Designing a nanobody against a DUF4402 domain-containing protein

The target, a DUF4402 domain-containing protein: MTPYLRTICLLLWLAACGGSGGGGGGIDPRLTRLDIYEAQKLRVLGDPGAGVMGMDMTADDSVPTTGALSLAGFATLRIEIGTDPLVLFGDADLQIDFDTSAAQGAVTNVFGARAGADIADYGGVIDLQSTAVGQDMPLTYAGELSGAGQTLGFAGVMTGVLLGNPVSAFAGGDLEAQVDHDGTIRDGTVVIALEAVSP

The starting nanobody, numbered sequentially rather than by an antibody scheme: EVQLVESGGGLVQAGGFLRLSCELRGSYYFTPPVAWFRQAPGKEREFVAGMRRSTYYAEFVKGRFTISRDNAKSTVYLQMSSLKPEDTAIYFCARSDYSLDVRLEENLDYWGRGTQVTVSS

The two are predicted to dock like this:
């Protein structure tokens, strides 16, 4: 009998999400980051499986044609390794220049684990770029992460959408990602949720 | 809630055509992998057509069925032509939240309730 876990929250390894049943003196700061990411996920993306709505898409005629916007949030990176996914989380940012129709940003401070493994930090950066700012905003991502004795190469284009009226958030996703895992191409999922940062 | 709602099934004569629709309800900011499966009475559910980066078809429907989507309407279609009595089944729409092979039933996270297609001779 093969158990399958198909519909779970973005914070998969937290599913064990029940958190630790054991008491501890110190709290791993990465667990605090996950709480922040989960709250942000619920604000931006909602929880469709639980009927919680995310933010509305920015109307096409409400997309700014001038000015700039700074956004910050998180990324979730999932790599399918047989039946045991590797799930990673990181900080993400994006700077959008509506005057030039360009955006750039990065995914940094990545950490995560496979089910049942200890959490590890992953070094490296995934760069984010766009030259087509609009209601639908494809976002090119590329970079290499390394940690827990492995190297992960990311390169692709995610679907991206501006959220809010006026615009105040961004959601991006590539549910058909291909990840170079130590020279083996594996299926992956990349999701980004960002909110505007007050100057 | 995530809901997949199929429609467009019915009774059709052999050689006829139908267009099945699957409305993807809920917050869908990204294009998910999707598939159609079918189940005839007394048989296992089987893959019919799927869509990720490319389209995929079971051998028994190649050239007769076409999967497509309209992202503005959050709807997936299965255009069925040259229908045969052996196409009689309940047709299910499904989607995955992850980058998985949609031809494998265990990789689909959400399923519709199905729509009956009956092809008479």
């Amino acid at each position: 009998m093969t158990p399958y876990l198909r519909t779970i929250c973005l914070l998969l390894w937290l599913a064990a999400c029940g958190g630790s049943g054991g008491g501890g003196g110190g709290i791993d700061p990465r667990l605090t980051r996950l709480d922040i990411y989960e709250a942000q996920k619920l604000r931006v993306l909602g929880d469709p499986g639980a009927g919680v709505m995310g933010m509305d898409m920015t109307a096409d005629d409400s997309v700014p044609t001038t000015g700039a916007l700074s956004l910050a949030g998180f990324a979730t990176l999932r790599i399918e390794i047989g039946t045991d996914p590797l799930v990673l989380f990181g900080d993400a940012d994006l700077q959008i220049d509506f005057d030039t129709s360009a955006a750039q940003g990065a995914v940094t401070n990545v950490f995560g684990a496979r089910a049942g493994a200890d959490i590890a930090d992953y070094g490296g950066v995934i760069d984010l770029q766009s030259t087509a700012v609009g209601q639908d905003m494809p976002l090119t991502y590329a970079g290499e992460l390394s940690g827990a004795g492995q190297t992960l190469g990311f390169a692709g284009v995610m679907t991206g959408v501006l959220l809010g009226n006026p615009v105040s958030a961004f959601a991006g996703g590539d549910l058909e990602a291909q990840v170079d895992h130590d020279g083996t191409i594996r299926d992956g999922t990349v999701v980004i949720a960002l909110e505007a940062v007050s100057p | 809630e995530v809901q997949l709602v199929e429609s467009g099934g019915g009774l059709v004569q052999a050689g006829g055509f139908l267009r099945l629709s699957c409305e993807l309800r809920g917050s869908y900011y990204f294009t998910p992998p999707v598939a159609w499966f079918r189940q005839a009475p007394g048989k296992e559910r089987e893959f019919v057509a799927g869509m990720r980066r490319s389209t995929y078809y079971a051998e028994f429907v190649k050239g007769r069925f076409t999967i497509s989507r309209d992202n503005a309407k959050s709807t997936v279609y299965l255009q069925m032509s040259s229908l045969k009595p052996e196409d009689t089944a309940i047709y299910f729409c499904a989607r995955s939240d992850y980058s998985l092979d949609v031809r494998l039933e265990e990789n689909l996270d959400y399923w519709g309730r199905g729509t009956q297609v009956t092809v008479s001779s």

All structures here, and all verdicts on how a change affects binding, are computed rather than measured.

What happens when the binder changes from S to Q at position 99, in CDR3?

Prediction: The change is expected to reduce affinity. S99 hydrogen-bonds with target L175, G188 and T189, whereas the variant cannot be placed reliably. Glutamine may be too long to sit so near the target's backbone.

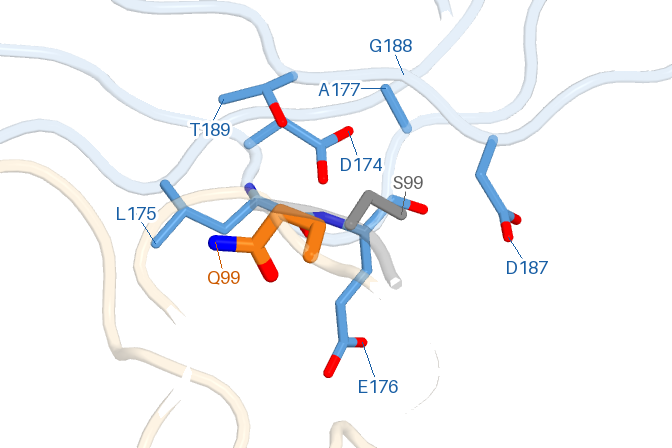
S to Q at position 99, overlaid on the earlier pose, with the old side chain gray, the new one orange and target residues, including L175, G188 and T189, blue. Each close-up shows one of several predicted models, with close polar atoms joined by dashes; the discussion ignores those that don't recur across predictions.

What about R to K at position 53, in CDR2, with E to R at position 106, in CDR3?

Prediction: The modelled interface deteriorates. R53 lies against target E176 and hydrogen-bonds with it, while binder E106 has no lasting contact. No dependable pose emerges, and the two effects cannot be separated.

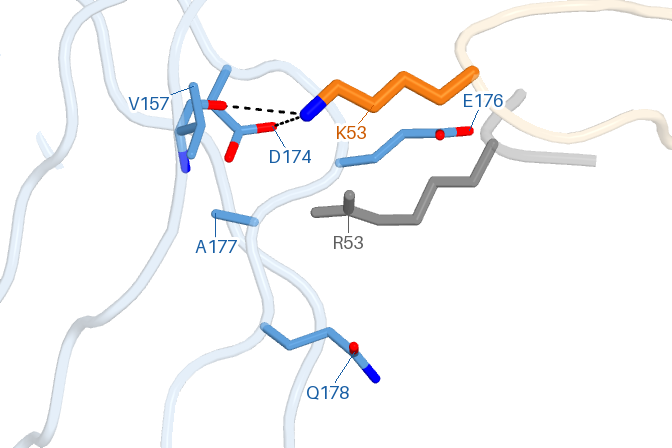
R to K at position 53, with target D174, E176 and Q178.

How does R to K at position 52, in CDR2, fare?

Prediction: It is predicted to strengthen binding. Lysine preserves the salt bridge to target D187 and adds packing against E176, so the shorter positive side chain may fit better between these acidic residues. Elsewhere, binder L100 gains contact with target R78, and binder S99 loses contact with D187. K52 is carried forward.

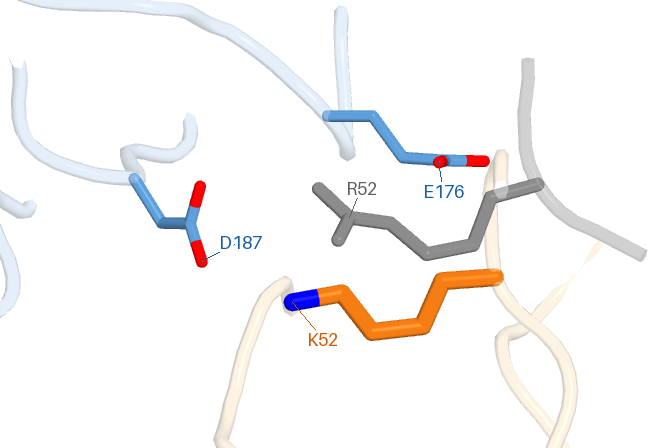
R to K at position 52, with target E176 and D187.

What follows from L to A at position 100 with L to R at position 104, both in CDR3?

Prediction: The modelled interface improves. A100 gives up leucine's contact with target R78, and neither residue at 104 touches the target steadily here. Binder F30, Y98 and S99, however, gain packing against target V191, E80 and D187, respectively. The benefit may be indirect, and neither change can be credited alone. Both are kept.

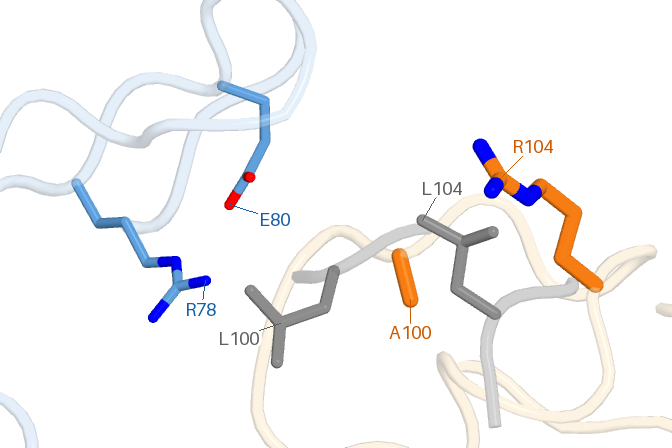
L to A at position 100 and L to R at position 104, with target R78 and E80.

What does Y to S at position 98, in CDR3, do?

Prediction: It is expected to enhance affinity. Tyrosine rests against target R78, E80 and T189, and serine retains only R78. Yet the neighboring S99 gains hydrogen bonds to target E80 and the T189 backbone, while losing one to the L175 backbone. Removing the ring probably lets S99 settle among these polar partners. S98 joins the best design so far.

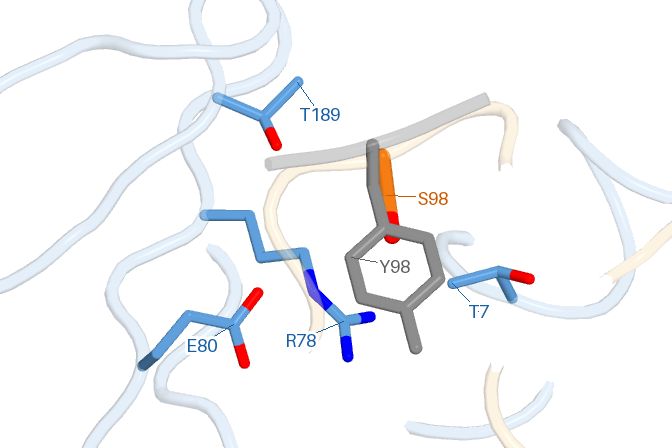
Y to S at position 98, with target R78, E80 and T189.

How does the binder respond to S to D at position 99?

Prediction: The result is a large predicted loss. S99 now hydrogen-bonds with target E80, G188 and T189, and the aspartate variant has no reliable pose. A negative charge is plausibly unwelcome beside target E80 and D187.

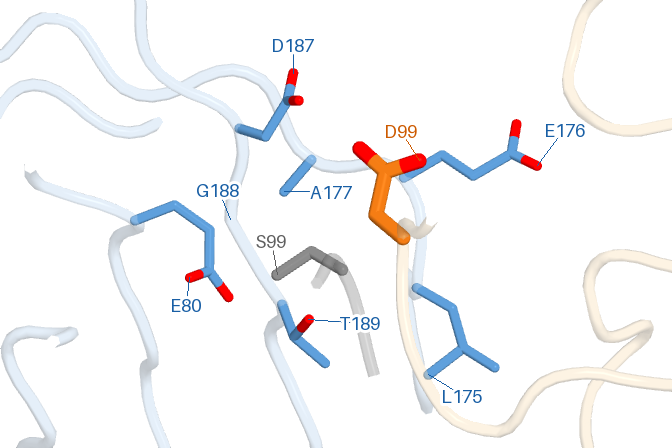
S to D at position 99, with target E80, D187 and T189.

What about Y to L at position 29, in CDR1, with R to Y at position 53?

Prediction: The pair is predicted to weaken binding greatly. Y29 hydrogen-bonds to the target backbone at V44 and M55 and leans on L45 and L163, while binder R53 engages target E176. Leucine lacks the hydroxyl, and tyrosine removes a positive charge near an acid. Either could matter, but there is no trustworthy pose to consult.

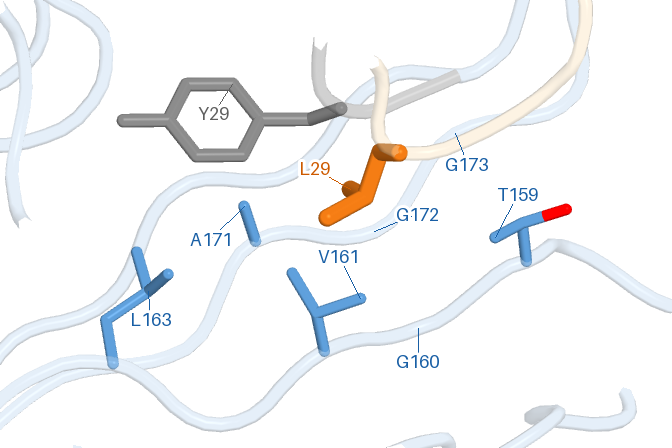
Y to L at position 29, overlaid on the earlier pose, with target V161, L163 and A171.

What is the effect of F to Y at position 30, in CDR1?

Prediction: The change is predicted to be deleterious. F30 covers a largely nonpolar target patch formed by T159, A171, G172, G173, L175 and V191. Tyrosine keeps only G173 and L175, although binder Y29 picks up A171. The patch seems poorly suited to an added hydroxyl.

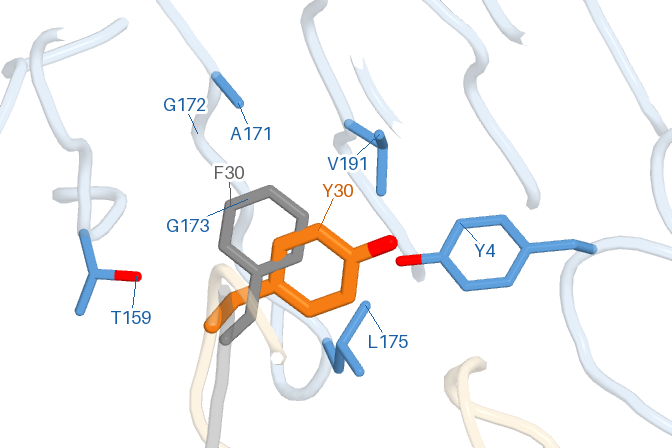
F to Y at position 30, with target A171, G173, L175 and V191.

And F to N at position 30?

Prediction: Binding is expected to weaken. Of the same patch, asparagine reaches only T159, and the binder shifts. Its Y29 leaves target V44, L45 and M55 for G173 and L175, and its Y28 meets target L163. A small polar residue apparently cannot anchor the loop as the phenyl ring does.

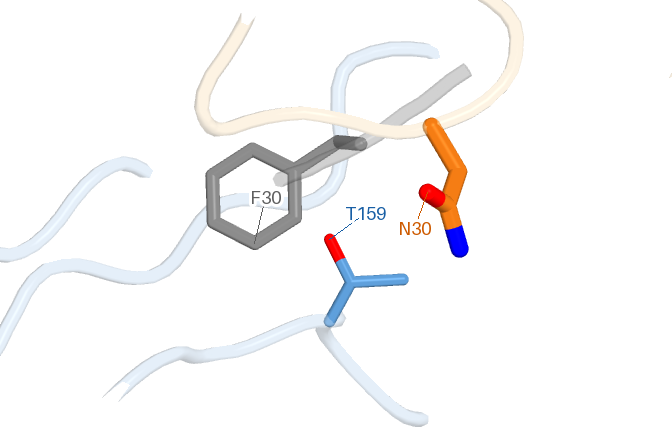
F to N at position 30, with the old binder overlaid on the new pose and target T159 shown.

What happens with S to L at position 98?

Prediction: The modelled interface deteriorates sharply. Leucine keeps the contact with target R78 and adds P3 and Y4. However, binder S99 loses its hydrogen bond and packing with target E80, and binder F30 parts from target V191. The added bulk appears to disturb more valuable contacts than it makes.

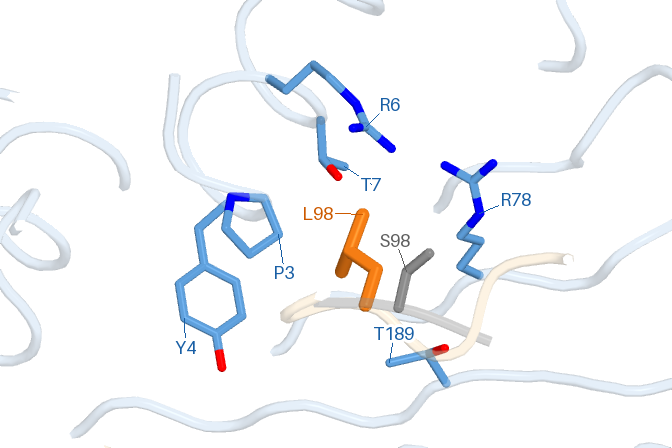
S to L at position 98, with target P3, Y4 and R78.

How does S to I at position 98 fare?

Prediction: It is expected to reduce affinity. Isoleucine touches target R6 as well as R78, but binder S99 trades target E80 and D187 for L175 and E176. As with tyrosine and leucine, a bulky residue at 98 coincides with the absence of the S99 hydrogen bond to E80.

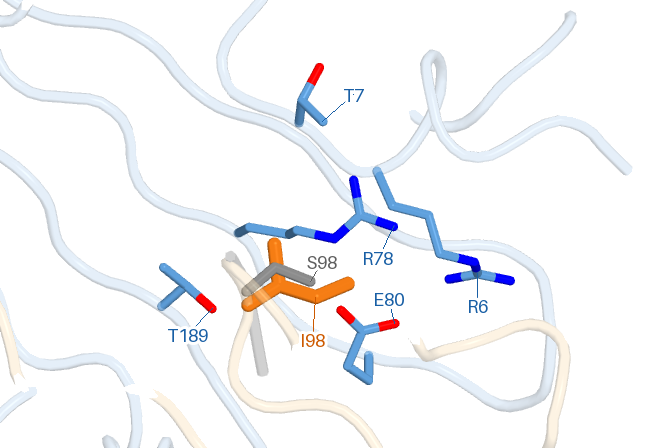
S to I at position 98, with target R6, R78 and E80.

What does Y to T at position 28, in CDR1, do?

Prediction: The change is predicted to be neutral. Y28 only grazes target M57, and threonine has no persistent contact, so little seems to be at stake, although binder K52 loses its packing against target E176. The best design so far keeps Y28.

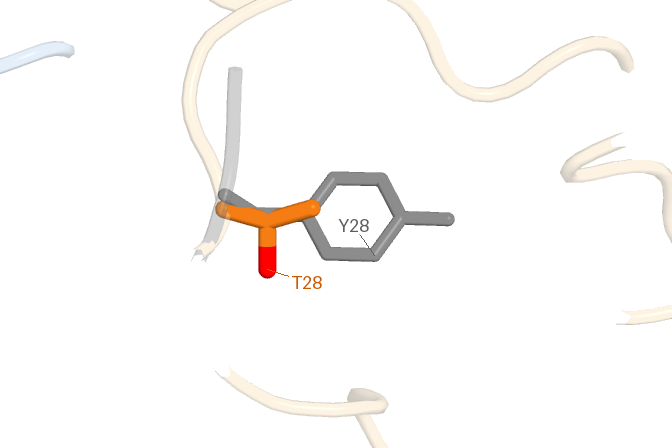
Y to T at position 28, with no target residue near enough to be drawn.

What about Y to Q at position 29?

Prediction: The variant shows a predicted loss. Tyrosine's backbone hydrogen bonds and hydrophobic packing give way to glancing contacts with target L45, M55, T159, L163 and A171. Glutamine can form hydrogen bonds, but the site may need a rigid ring to fill the space and position the polar group.

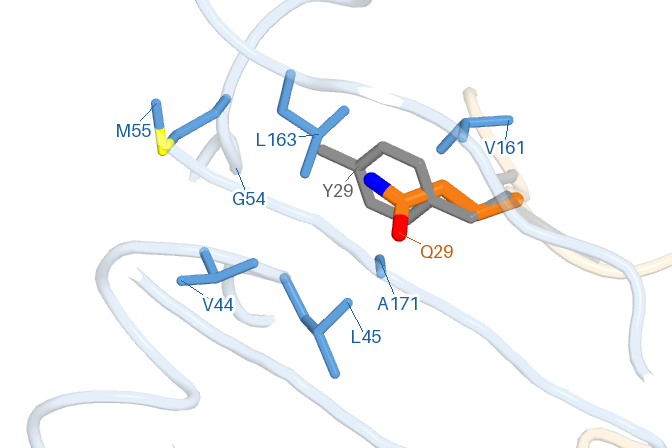
Y to Q at position 29, with target V44, L45, M55 and L163.

What follows from F to W at position 30 with R to F at position 53?

Prediction: Affinity is expected to fall steeply, and the variant has no convincing placement. Tryptophan may be too large for the F30 site over target G172 and G173, while a phenylalanine side chain cannot reproduce arginine's hydrogen bond to the backbone of target E176. The share of each change is unknown.

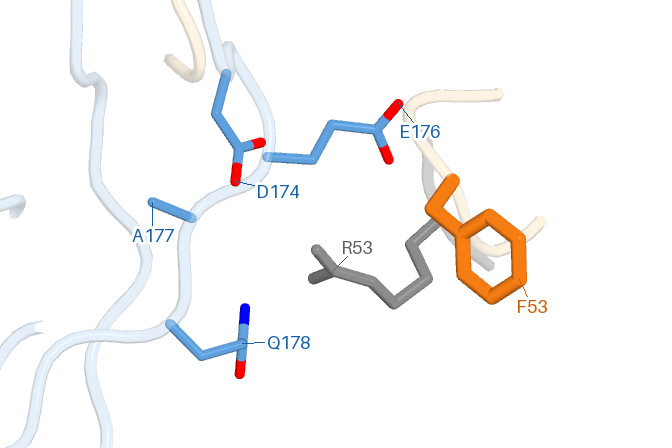
R to F at position 53, overlaid on the earlier pose, with target D174, E176 and Q178.

How does F to Y at position 30 fare alongside R to K at position 104?

Prediction: The pair is predicted to weaken binding. Y30 holds target G173, L175 and V191 but loses T159, A171 and G172. Binder R104 touches target T83 in the best design so far, and lysine does not. Since Y30 alone is already a predicted loss, the role of K104 is unclear.

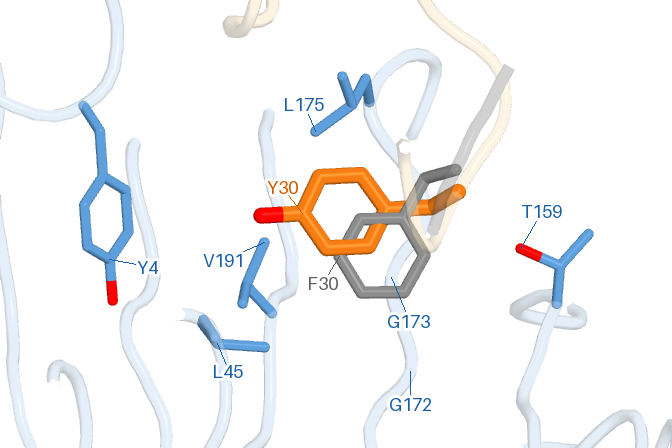
F to Y at position 30, with target G173, L175 and V191.

What is the effect of S to N at position 99?

Prediction: It is predicted to be strongly deleterious. Asparagine still hydrogen-bonds with target G188 and T189 and adds A177, but it loses E80 and the side-chain bonds to T189. The backbone of binder A100 also loses a hydrogen bond to target E80. Even a modestly larger, uncharged residue seems to upset this network.

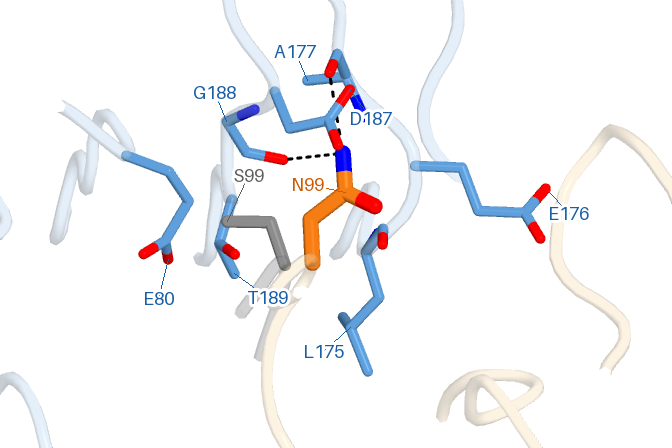
S to N at position 99, with target E80, A177, G188 and T189.

What happens with S to P at position 98?

Prediction: The outcome is a large predicted loss. S98 rests against target R78, but the proline variant cannot be positioned with confidence, so contacts offer no explanation. Proline restricts the backbone and may distort the loop that presents S99.

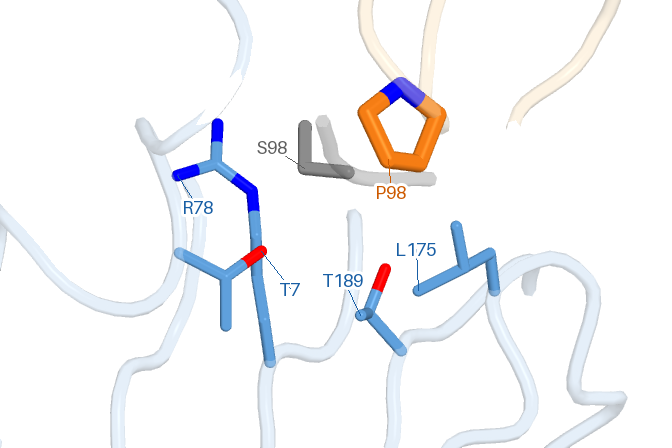
S to P at position 98, with target R78, L175 and T189.

The best design overall: EVQLVESGGGLVQAGGFLRLSCELRGSYYFTPPVAWFRQAPGKEREFVAGMKRSTYYAEFVKGRFTISRDNAKSTVYLQMSSLKPEDTAIYFCARSDSSADVRREENLDYWGRGTQVTVSS

It carries R to K at position 52, Y to S at position 98, L to A at position 100 and L to R at position 104. Together they give a large predicted gain over the start, with moderate confidence in the modelled interface.

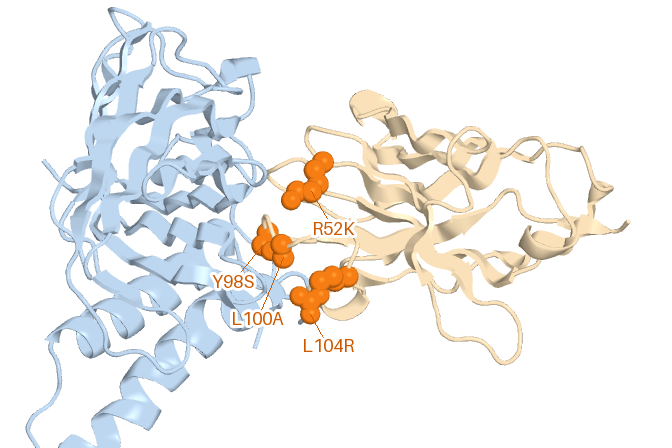
The whole final complex, with the target pale blue, the binder pale orange and the side chains that differ from the start as orange spheres.

Against this target, the predictions favor an interface carried by binder positions 29, 30, 52, 53 and 99. In CDR1 they favor tyrosine at 29, which combines packing with hydrogen bonds to the target's backbone, and phenylalanine at 30 for the nonpolar patch, while position 28 tolerates threonine. In CDR2 they favor positive side chains facing target E176 and D187: lysine at 52 and, less certainly because it is never changed alone, arginine at 53.

In CDR3 the predictions favor small residues, with serine at 99 to hydrogen-bond with target E80, G188 and T189, and serine at 98, apparently to give it room. Binder A100 and R104 are supported only as a pair. The predictions argue against bulk or proline at 98, larger or acidic side chains at 99, polar groups at 30 and removal of the ring at 29.